A binder at this site has to cover exposed hydrophobic side chains while also accommodating the polar groups around them. Leucine, valine, tyrosine and methionine lie beside amides, charged residues and a glycine-containing loop whose backbone is open to hydrogen bonding. The target is a response regulatory domain-containing protein from Myxococcia. All structures and outcomes here come from computer prediction, and real binding may differ.

Target sequence: MNVNVATERKSLKVLIVEDTKTITNLLQVYLMGWGLEFVDAPNGAVGLNKAREFKPDLIISDVQMPEMDGFALCAAVRADSNLHDTPFMLLTSLKDDASRKKGQLVGASAFLNKPVSVDDLRSKVRDMLKLPATK

Starting minibinder: MLRELIERFLEIMQAMFEILMMMFERLMEVAEEMRHHHHHHEHEEEYEALLEEFVRAVRKAFDAFKNMLYEIFMEELEEELRRRQ

Predicted complex (target, then binder):
């Protein structure tokens, strides 16, 4: 905890792709305390453009979105030569087990069930970004 | 229904408050270290970064709180209008 000075060199960037601003803000608050920089996008198309522009260290995306859903976004990220290794987490409902299998097929790195638990989210993000434990 | 929405709201508030308290405690720890070590430059930069992140966290939590309350009240209004049919 007292060694967070190491993050001064470069803040890790998290892109959140979610069409509801309230949920976007909630996810960002849940992930505070590590000095992360947040970029948000309201849909998959904007999310892909921002992923290309900002080269995030992690992408968190809802599955169900209009136009370009989270699966299509993940597939596009995996097909991009500059982004194909980017950790990608999908937020999915408990009733969507077929969606979990589809996410694995498109190359998602992790899944989190809705409603999002702060402890589960922080644990998965900490592990994916190699962040220090916090209280 | 409305009870379930309120219960989820309260759970989310508690989770956000725990994060804010964790950040506040860290901020106070750094402030105490600055007082003990005569304001070393490294501690000042850490304090400023933590304060900036804490202020952002408070703003986002407040916005989420307001929007969730609005959604709860709009759900109650929708229920009321449905009953009048």
């Amino acid at each position: 905890m007292n060694v967070n000075v190491a993050t001064e060199r470069k803040s890790l960037k998290v892109l959140i792709v979610e069409d509801t601003k309230t949920i976007t803000n909630l996810l960002q608050v849940y992930l505070m305390g590590w000095g992360l920089e947040f970029v948000d996008a309201p849909n998959g198309a904007v999310g892909l453009n921002k992923a290309r522009e900002f080269k995030p260290d992690l992408i968190i995306s809802d599955v169900q979105m209009p136009e370009m859903d989270g699966f299509a976004l993940c597939a596009a990220v995996r097909a991009d030569s500059n982004l194909h290794d980017t950790p990608f987490m999908l937020l999915t409902s408990l009733k969507d087990d077929a969606s979990r299998k589809k996410g694995q097929l498109v190359g998602a790195s992790a899944f989190l069930n809705k409603p999002v638990s702060v402890d589960d989210l922080r644990s998965k993000v900490r592990d994916m970004l190699k962040l220090p434990a916090t209280k | 229904m409305l009870r379930e929405l309120i219960e989820r709201f309260l759970e989310i508030m508690q989770a956000m408050f725990e994060i804010l308290m964790m950040m506040f405690e860290r901020l106070m720890e750094v402030a105490e270290e600055m007082r003990h070590h005569h304001h070393h430059h490294e501690h000042e930069e850490e304090y400023e970064a933590l304060l900036e992140e804490f202020v952002r966290a408070v703003r986002k939590a407040f916005d989420a709180f307001k929007n969730m309350l609005y959604e709860i009240f709009m759900e109650e209004l929708e229920e009321e209008l449905r009953r009048r049919q």

The binder meets the target with two helices. The first lies across target Leu26, Val29, Tyr30 and Val118, and the second runs from the target's Met32–Gly35 loop to its Thr22. Changes are always in the binder. Each mutant is built on and compared with the baseline, the best design up to that point.

Lys60→Leu alters a second-helix residue that lies against target Asn25, Gln28 and Met32 and hydrogen-bonds to Gln28. Computed binding goes up, and this mutant becomes the baseline. Leucine touches Asn25 and Gln28 without the hydrogen bond. A compact nonpolar group probably covers this surface at less cost than a flexible, charged one.

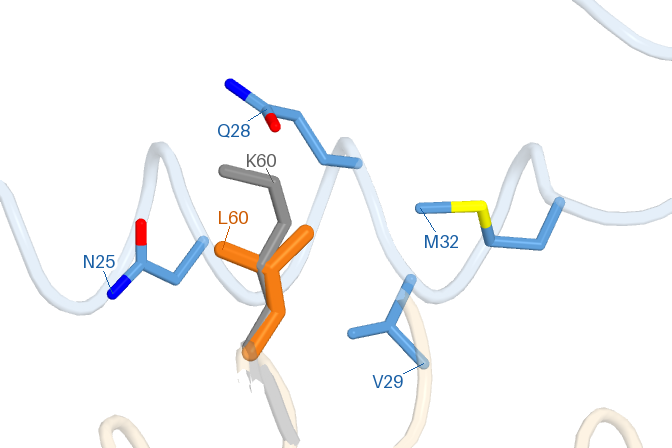
Lys60→Leu beside target Asn25, Gln28, Val29 and Met32, with the old side chain gray, the new one orange and target residues blue. Only one of the repeated predictions is pictured each time, with dashes for its possible hydrogen bonds; only those that persist from model to model count as bonds in the text.

The next mutant combines Met16→Asn, Met22→Leu, Leu60→Asn and Asn67→Tyr. Met16 covers target Leu26, Val29 and Tyr30, Met22 meets Arg122, Leu60 meets Asn25 and Gln28, and Asn67 hydrogen-bonds to Thr22. Computed binding drops sharply, and the binder cannot be placed reliably. Swapping two hydrophobic contacts for short amides is a plausible cause, though no change is isolated.

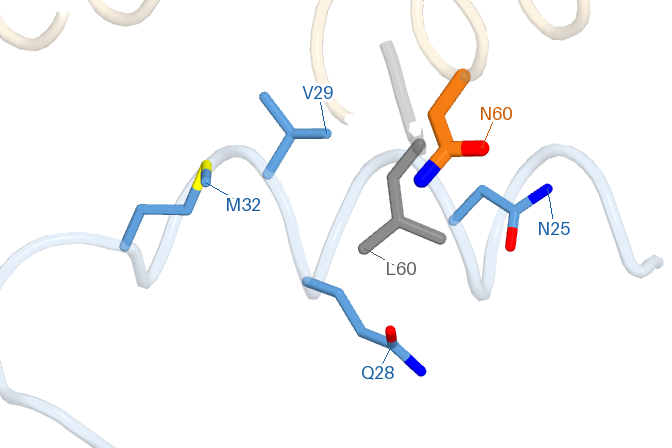
Leu60→Asn with target Asn25, Gln28, Val29 and Met32.

Arg26→Glu reverses a first-helix charge that has no lasting contact with the target. Computed binding goes far down. The glutamate only grazes target Gly33, so the contacts do not explain the loss. An acid may be unwelcome near the loop's carbonyl oxygens.

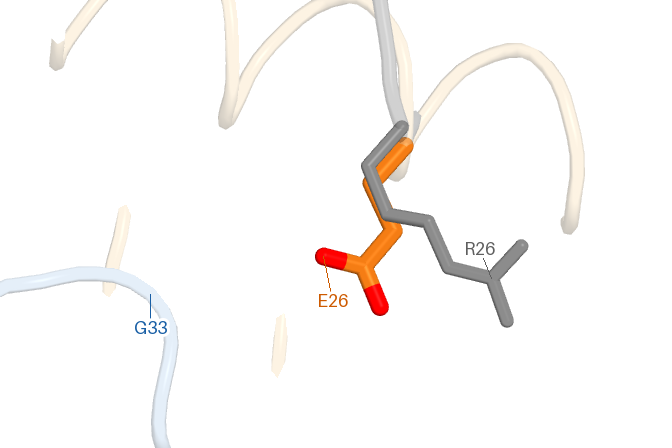
Arg26→Glu near target Gly33.

Ile12→Glu, Ala57→Tyr, Leu60→Gln and Met68→Gln come together. Ile12 rests on target Leu26, Ala57 on Met32 and Leu60 on Asn25 and Gln28, while Met68 brushes Thr22. The result is a steep fall in computed binding, with no dependable model of the complex. A charge against leucine, a ring in alanine's space and lost hydrophobic cover could each contribute.

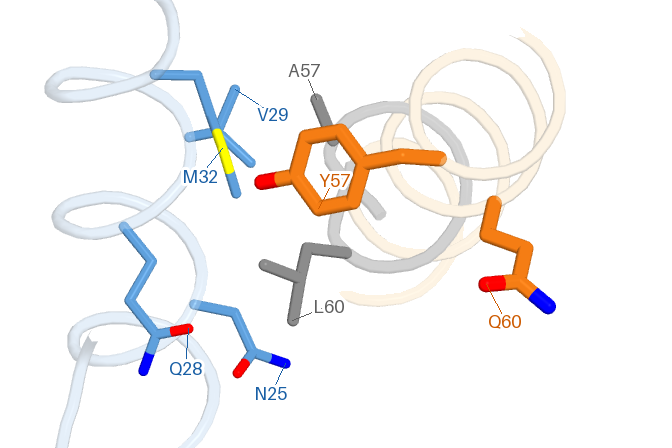
Ala57→Tyr and Leu60→Gln, overlaid on the baseline's pose, with target Asn25, Gln28, Val29 and Met32.

Arg8→Glu reverses a charge early in the first helix, where arginine leans on target Pro115. Computed binding stays about level, and the baseline stands. Glutamate hardly reaches the proline, which suggests that this peripheral contact contributes little.

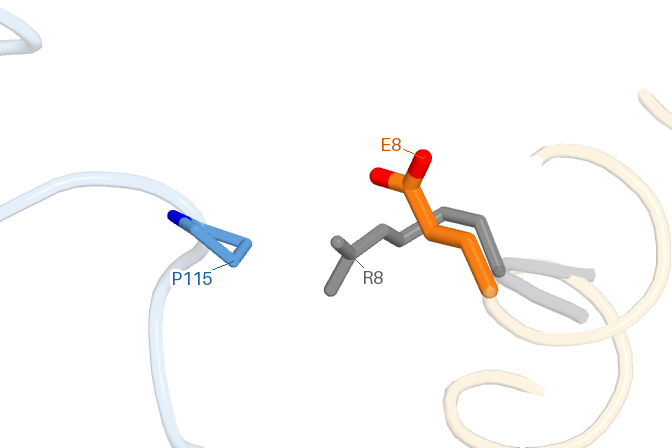
Arg8→Glu beside target Pro115.

Ile19→Val shortens a first-helix side chain that contacts target Val118 and Arg122. Here computed binding goes down. Valine touches target Tyr30 instead, and binder Glu18 comes close to the like-charged target Asp119. Isoleucine's extra carbon seems to fill the space better and may keep those acids apart.

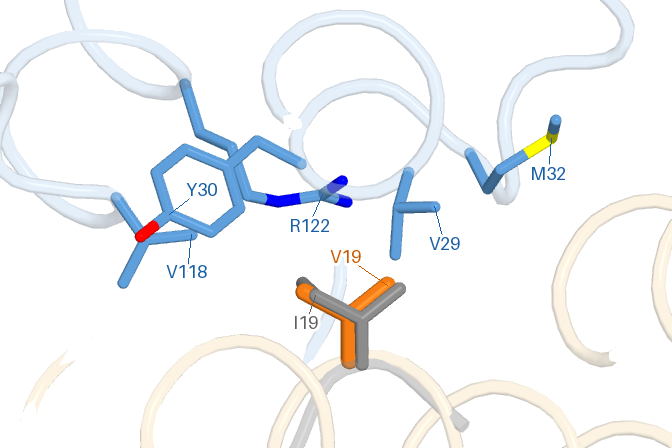
Ile19→Val among target Val29, Tyr30, Met32, Val118 and Arg122.

Another mutant carries Arg8→Phe, Met23→Glu, Glu53→Leu and Ala57→Val. Arg8 touches target Pro115 and the others all touch Met32. Met23 and Glu53 also meet Gly33, and Glu53 hydrogen-bonds to the backbone of target Gly33, Trp34 and Gly35. Computed binding falls a long way, leaving the binder's position uncertain. Leucine cannot make those hydrogen bonds and Glu23 would put a charge beside methionine, but the effects cannot be separated.

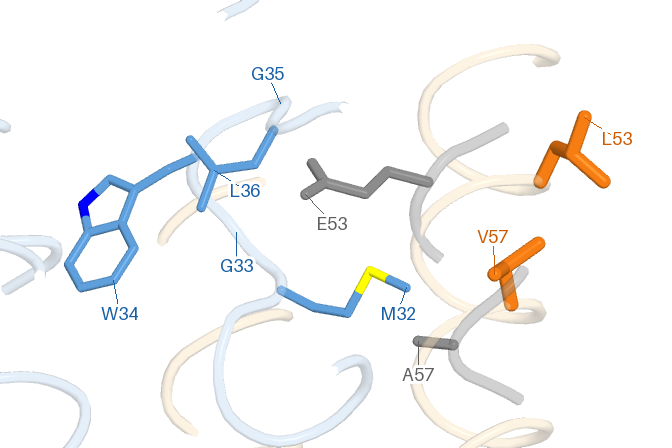
Glu53→Leu and Ala57→Val, overlaid on the baseline's pose, with target Met32, Gly33, Trp34, Gly35 and Leu36.

Leu60→Arg puts a positive charge where leucine covers target Asn25 and Gln28. Computed binding goes down heavily, and no trustworthy arrangement emerges. Together with the comparison to lysine, this suggests that the position favors a nonpolar side chain over a long cation, despite the neighboring amides.

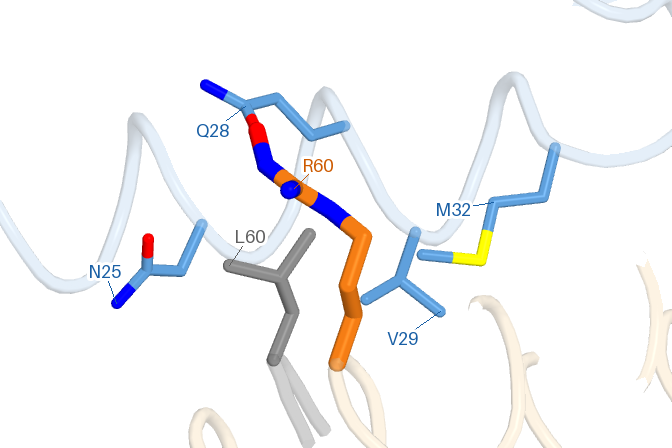
Leu60→Arg with target Asn25, Gln28, Val29 and Met32.

Ala15→Glu is paired with Glu53→Asn. The alanine sits against target Tyr30 and Val118, and the glutamate holds the target's loop backbone. A large drop in computed binding follows, and the binder finds no well-defined placement. Either change could be responsible: one brings a charge into a close hydrophobic contact, and the other shortens and neutralizes the loop's partner.

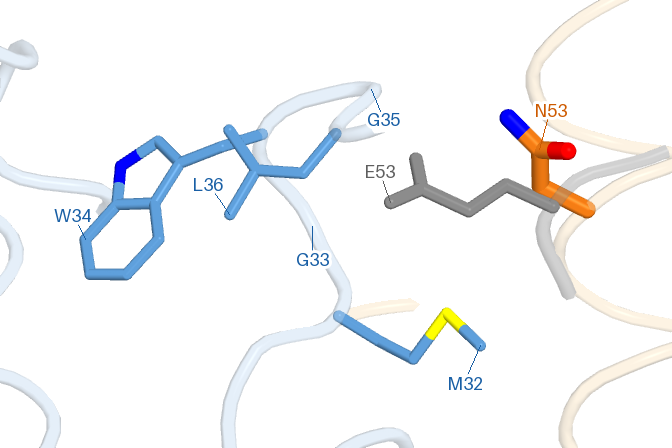
Glu53→Asn, overlaid on the baseline's pose, with target Met32, Gly33, Trp34, Gly35 and Leu36.

Ile12→Thr, Glu18→Gln, Met23→Leu and Glu42→Arg are made at once. Ile12 touches target Leu26 and Met23 touches Met32 and Gly33, while neither glutamate has a consistent target contact. Computed binding rises, and all four changes enter the baseline. Thr12 keeps the contact with Leu26, Leu23 keeps Met32, Gln18 hydrogen-bonds to target Asp119, and Arg42 stays clear. Binder Ile19 also gains target Val29 and Tyr30, and binder Arg26 bonds to the Gly33 backbone. Replacing an acid near Asp119 with a hydrogen-bond donor is a reasonable explanation, although the credit belongs to the set.

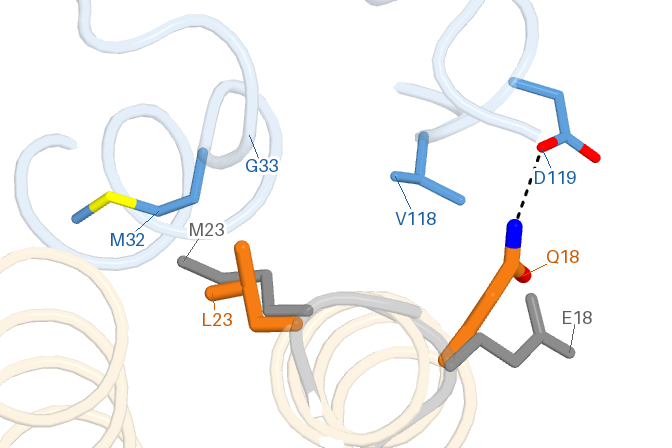
Met23→Leu and Glu18→Gln with target Met32, Gly33, Val118 and Asp119.

Asp63→Gln lengthens and neutralizes a second-helix residue that just reaches target Asn25. Computed binding is essentially unchanged, so aspartate stays. Glutamine does hydrogen-bond to Asn25, but an exposed bond like this may do little more than replace one with water.

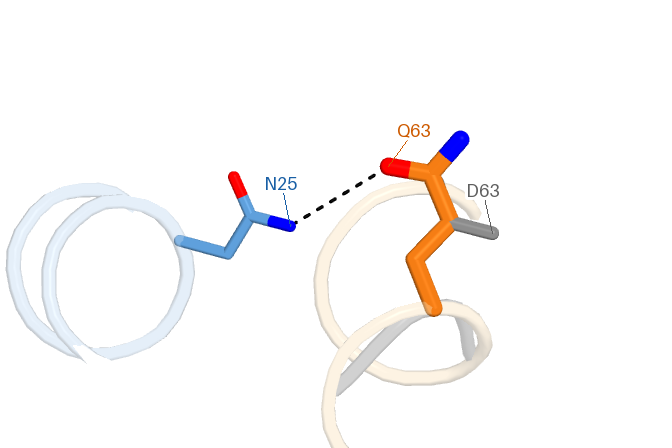
Asp63→Gln beside target Asn25.

Met22→Gln, Leu23→Phe, Arg26→Ser and Ala64→Ile form one mutant. Met22 contacts target Arg122, Leu23 contacts Met32, Arg26 bonds to the Gly33 backbone, and Ala64 skims Thr22 and Asn25. Computed binding declines. Phe23 meets target Met32 and Gly33, Ile64 meets Thr22, Asn25 and Leu26, and binder Leu20 reaches Met32. However, Gln22 and Ser26 disengage, binder Ile19 loses target Val29 and Tyr30, and binder Met68 loses Thr22. These losses apparently outweigh the added packing.

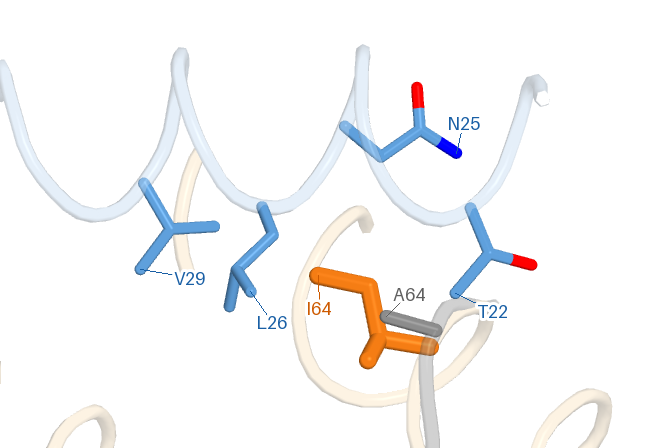
Ala64→Ile with target Thr22, Asn25, Leu26 and Val29.

Ala61→Leu enlarges a second-helix residue in light contact with target Val29. Computed binding is much lower. Leucine makes no persistent target contact, and binder Glu53, Leu60 and Met68 lose their packing against target Gly33, Gln28 and Thr22, respectively. A new salt bridge from binder Glu29 to target Lys135 does not compensate. The extra bulk probably displaces the helix.

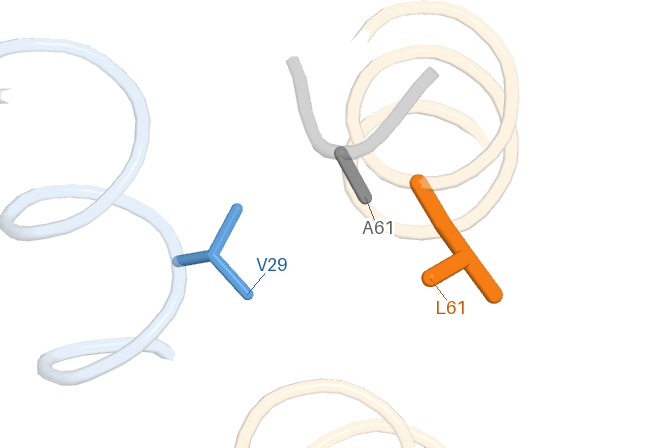
Ala61→Leu near target Val29.

Phe73→Asp replaces a ring late in the second helix, away from the target. Computed binding holds roughly steady, and the change is not kept. Aspartate makes no contact either, consistent with a position outside the interface. Elsewhere, binder Arg56 gains a hydrogen bond to target Gln28 and binder Met68 leaves Thr22.

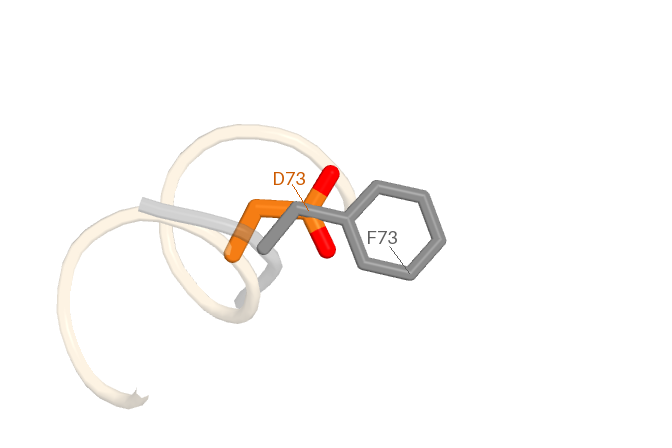
Phe73→Asp, with no target residue close enough to be drawn.

Glu53→Asp removes one methylene from the residue that lies against target Met32 and Gly33 and bonds to the backbone from Gly33 to Gly35. Computed binding plunges. Aspartate makes only glancing contact with Met32, and the hydrogen bonds are gone. Because the charge is unchanged, the likely problem is reach: the carboxylate must get to the loop's NH groups.

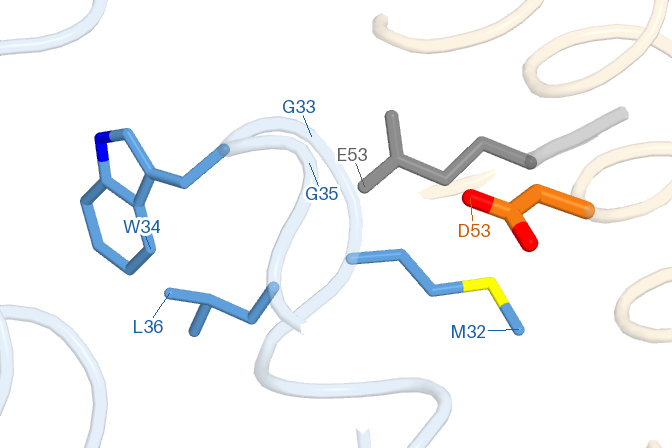
Glu53→Asp with target Met32, Gly33, Trp34, Gly35 and Leu36.

Leu23→Gln comes with Asp63→Ser, at residues that rest on target Met32 and brush Asn25, respectively. Computed binding goes down by a wide margin. Gln23 still meets Met32, Ser63 hydrogen-bonds to Asn25, and binder Met22 gains target Lys135. Yet binder Ile19 loses target Val29 and Tyr30, and binder Arg26 loses its bond to Gly33. Since position 63 tolerates glutamine, the polar group at 23 is the likelier cause, though it is not tested alone.

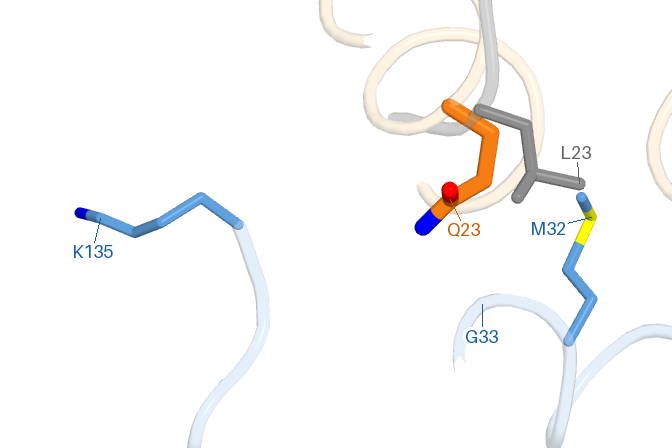
Leu23→Gln with target Met32, Gly33 and Lys135.

Ala64→Val and Phe65→Val alter neighbors in the second helix. The alanine skims target Thr22 and Asn25, and the phenylalanine has no regular target contact. Computed binding goes up, and both changes join the baseline. Val64 sits against target Thr22, Asn25 and Leu26, Val65 stays off the target, and binder Met68 loses Thr22. Valine plausibly fills a gap at 64, but an indirect effect from 65 is possible. Isoleucine makes the same contacts at 64 in a mutant predicted to bind less well, so the accompanying changes may matter.

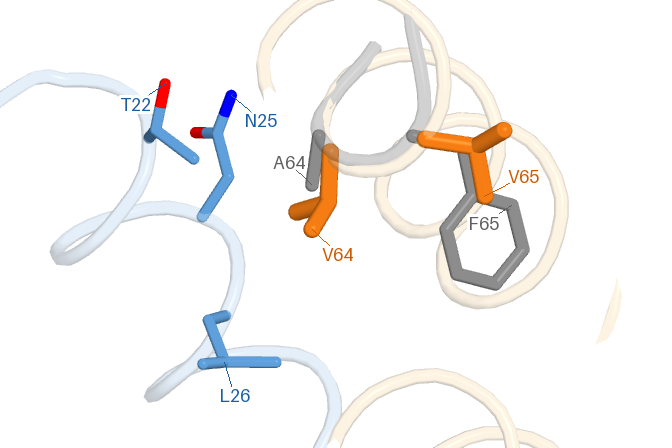
Ala64→Val and Phe65→Val with target Thr22, Asn25 and Leu26.

Arg26→Glu now appears with Glu46→Ala. In this baseline, Arg26 bonds to the target's Gly33 backbone and touches Lys135, while Glu46 in the second helix has no stable contact. Computed binding goes down. Glu26 does not engage the target, although Ala46 reaches target Val3 and binder Met22 meets Arg122. Glutamate cannot donate arginine's hydrogen bond, which may explain the decline.

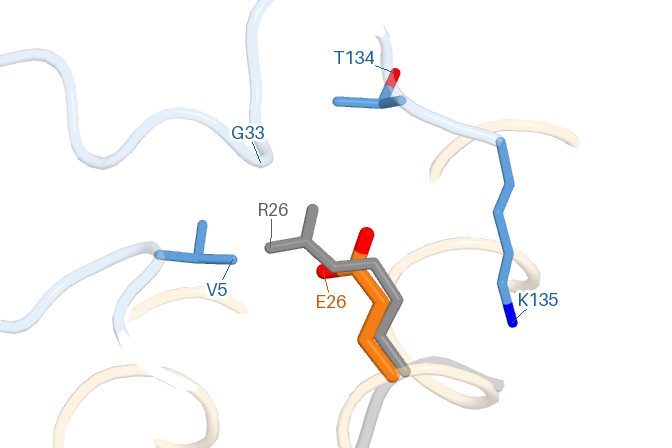
Arg26→Glu with target Val5, Gly33, Thr134 and Lys135.

Arg26→Trp and Val64→Asn replace the arginine bonded to target Gly33 and the valine covering target Thr22, Asn25 and Leu26. Computed binding falls steeply, and the model cannot settle where the binder sits. A rigid ring at the loop or an amide against Leu26 could account for this.

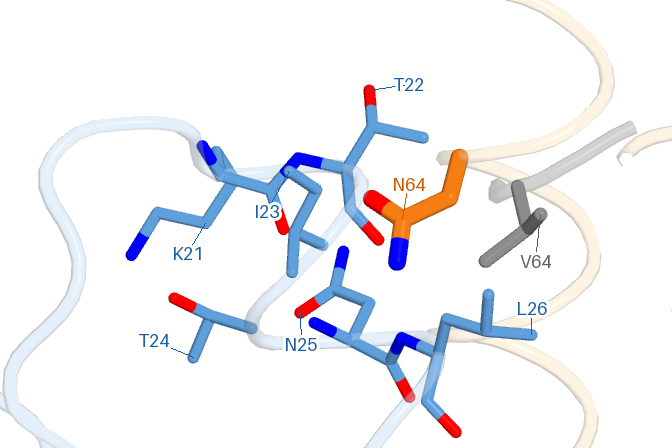
Val64→Asn, overlaid on the baseline's pose, with target Lys21, Thr22, Ile23, Thr24, Asn25 and Leu26.

The best design overall carries Ile12→Thr, Glu18→Gln, Met23→Leu, Glu42→Arg, Lys60→Leu, Ala64→Val and Phe65→Val. Its computed binding is far above that of the starting design, and its interface is predicted with confidence.

Final sequence: MLRELIERFLETMQAMFQILMMLFERLMEVAEEMRHHHHHHRHEEEYEALLEEFVRAVRLAFDVVKNMLYEIFMEELEEELRRRQ

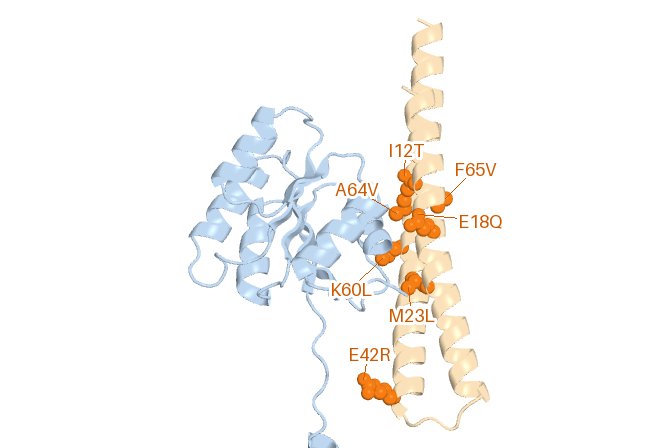
The final complex, with the target pale blue, the binder pale orange and side chains that differ from the start as orange spheres.

The predictions favor a closely fitted, mostly nonpolar center. On the binder's first helix, Ala15, Met16 and Ile19 cover target Leu26, Val29, Tyr30 and Val118, with isoleucine preferred to valine at 19. Thr12 is enough to touch Leu26, and Leu23 covers target Met32 together with Ala57. On the second helix, Leu60 and Val64 cover the target from Thr22 to Val29, while position 61 does best left small.

Around that center, the predictions favor well-placed polar groups. The clearest is binder Glu53, long enough to reach the target's Gly33–Gly35 backbone, with binder Arg26 bonding to the same loop. Binder Gln18 pairs with target Asp119 and binder Asn67 with target Thr22, though neither is tested alone. Positions 8, 63 and 73 tolerate the single changes tried.

The changes to avoid, by these predictions, are a long cation at binder position 60, leucine's bulk at 61, a shorter side chain at 19 or 53, and an acid at 26. Combined mutants also argue, less directly, against polar or charged groups at 15, 16, 23 and 64.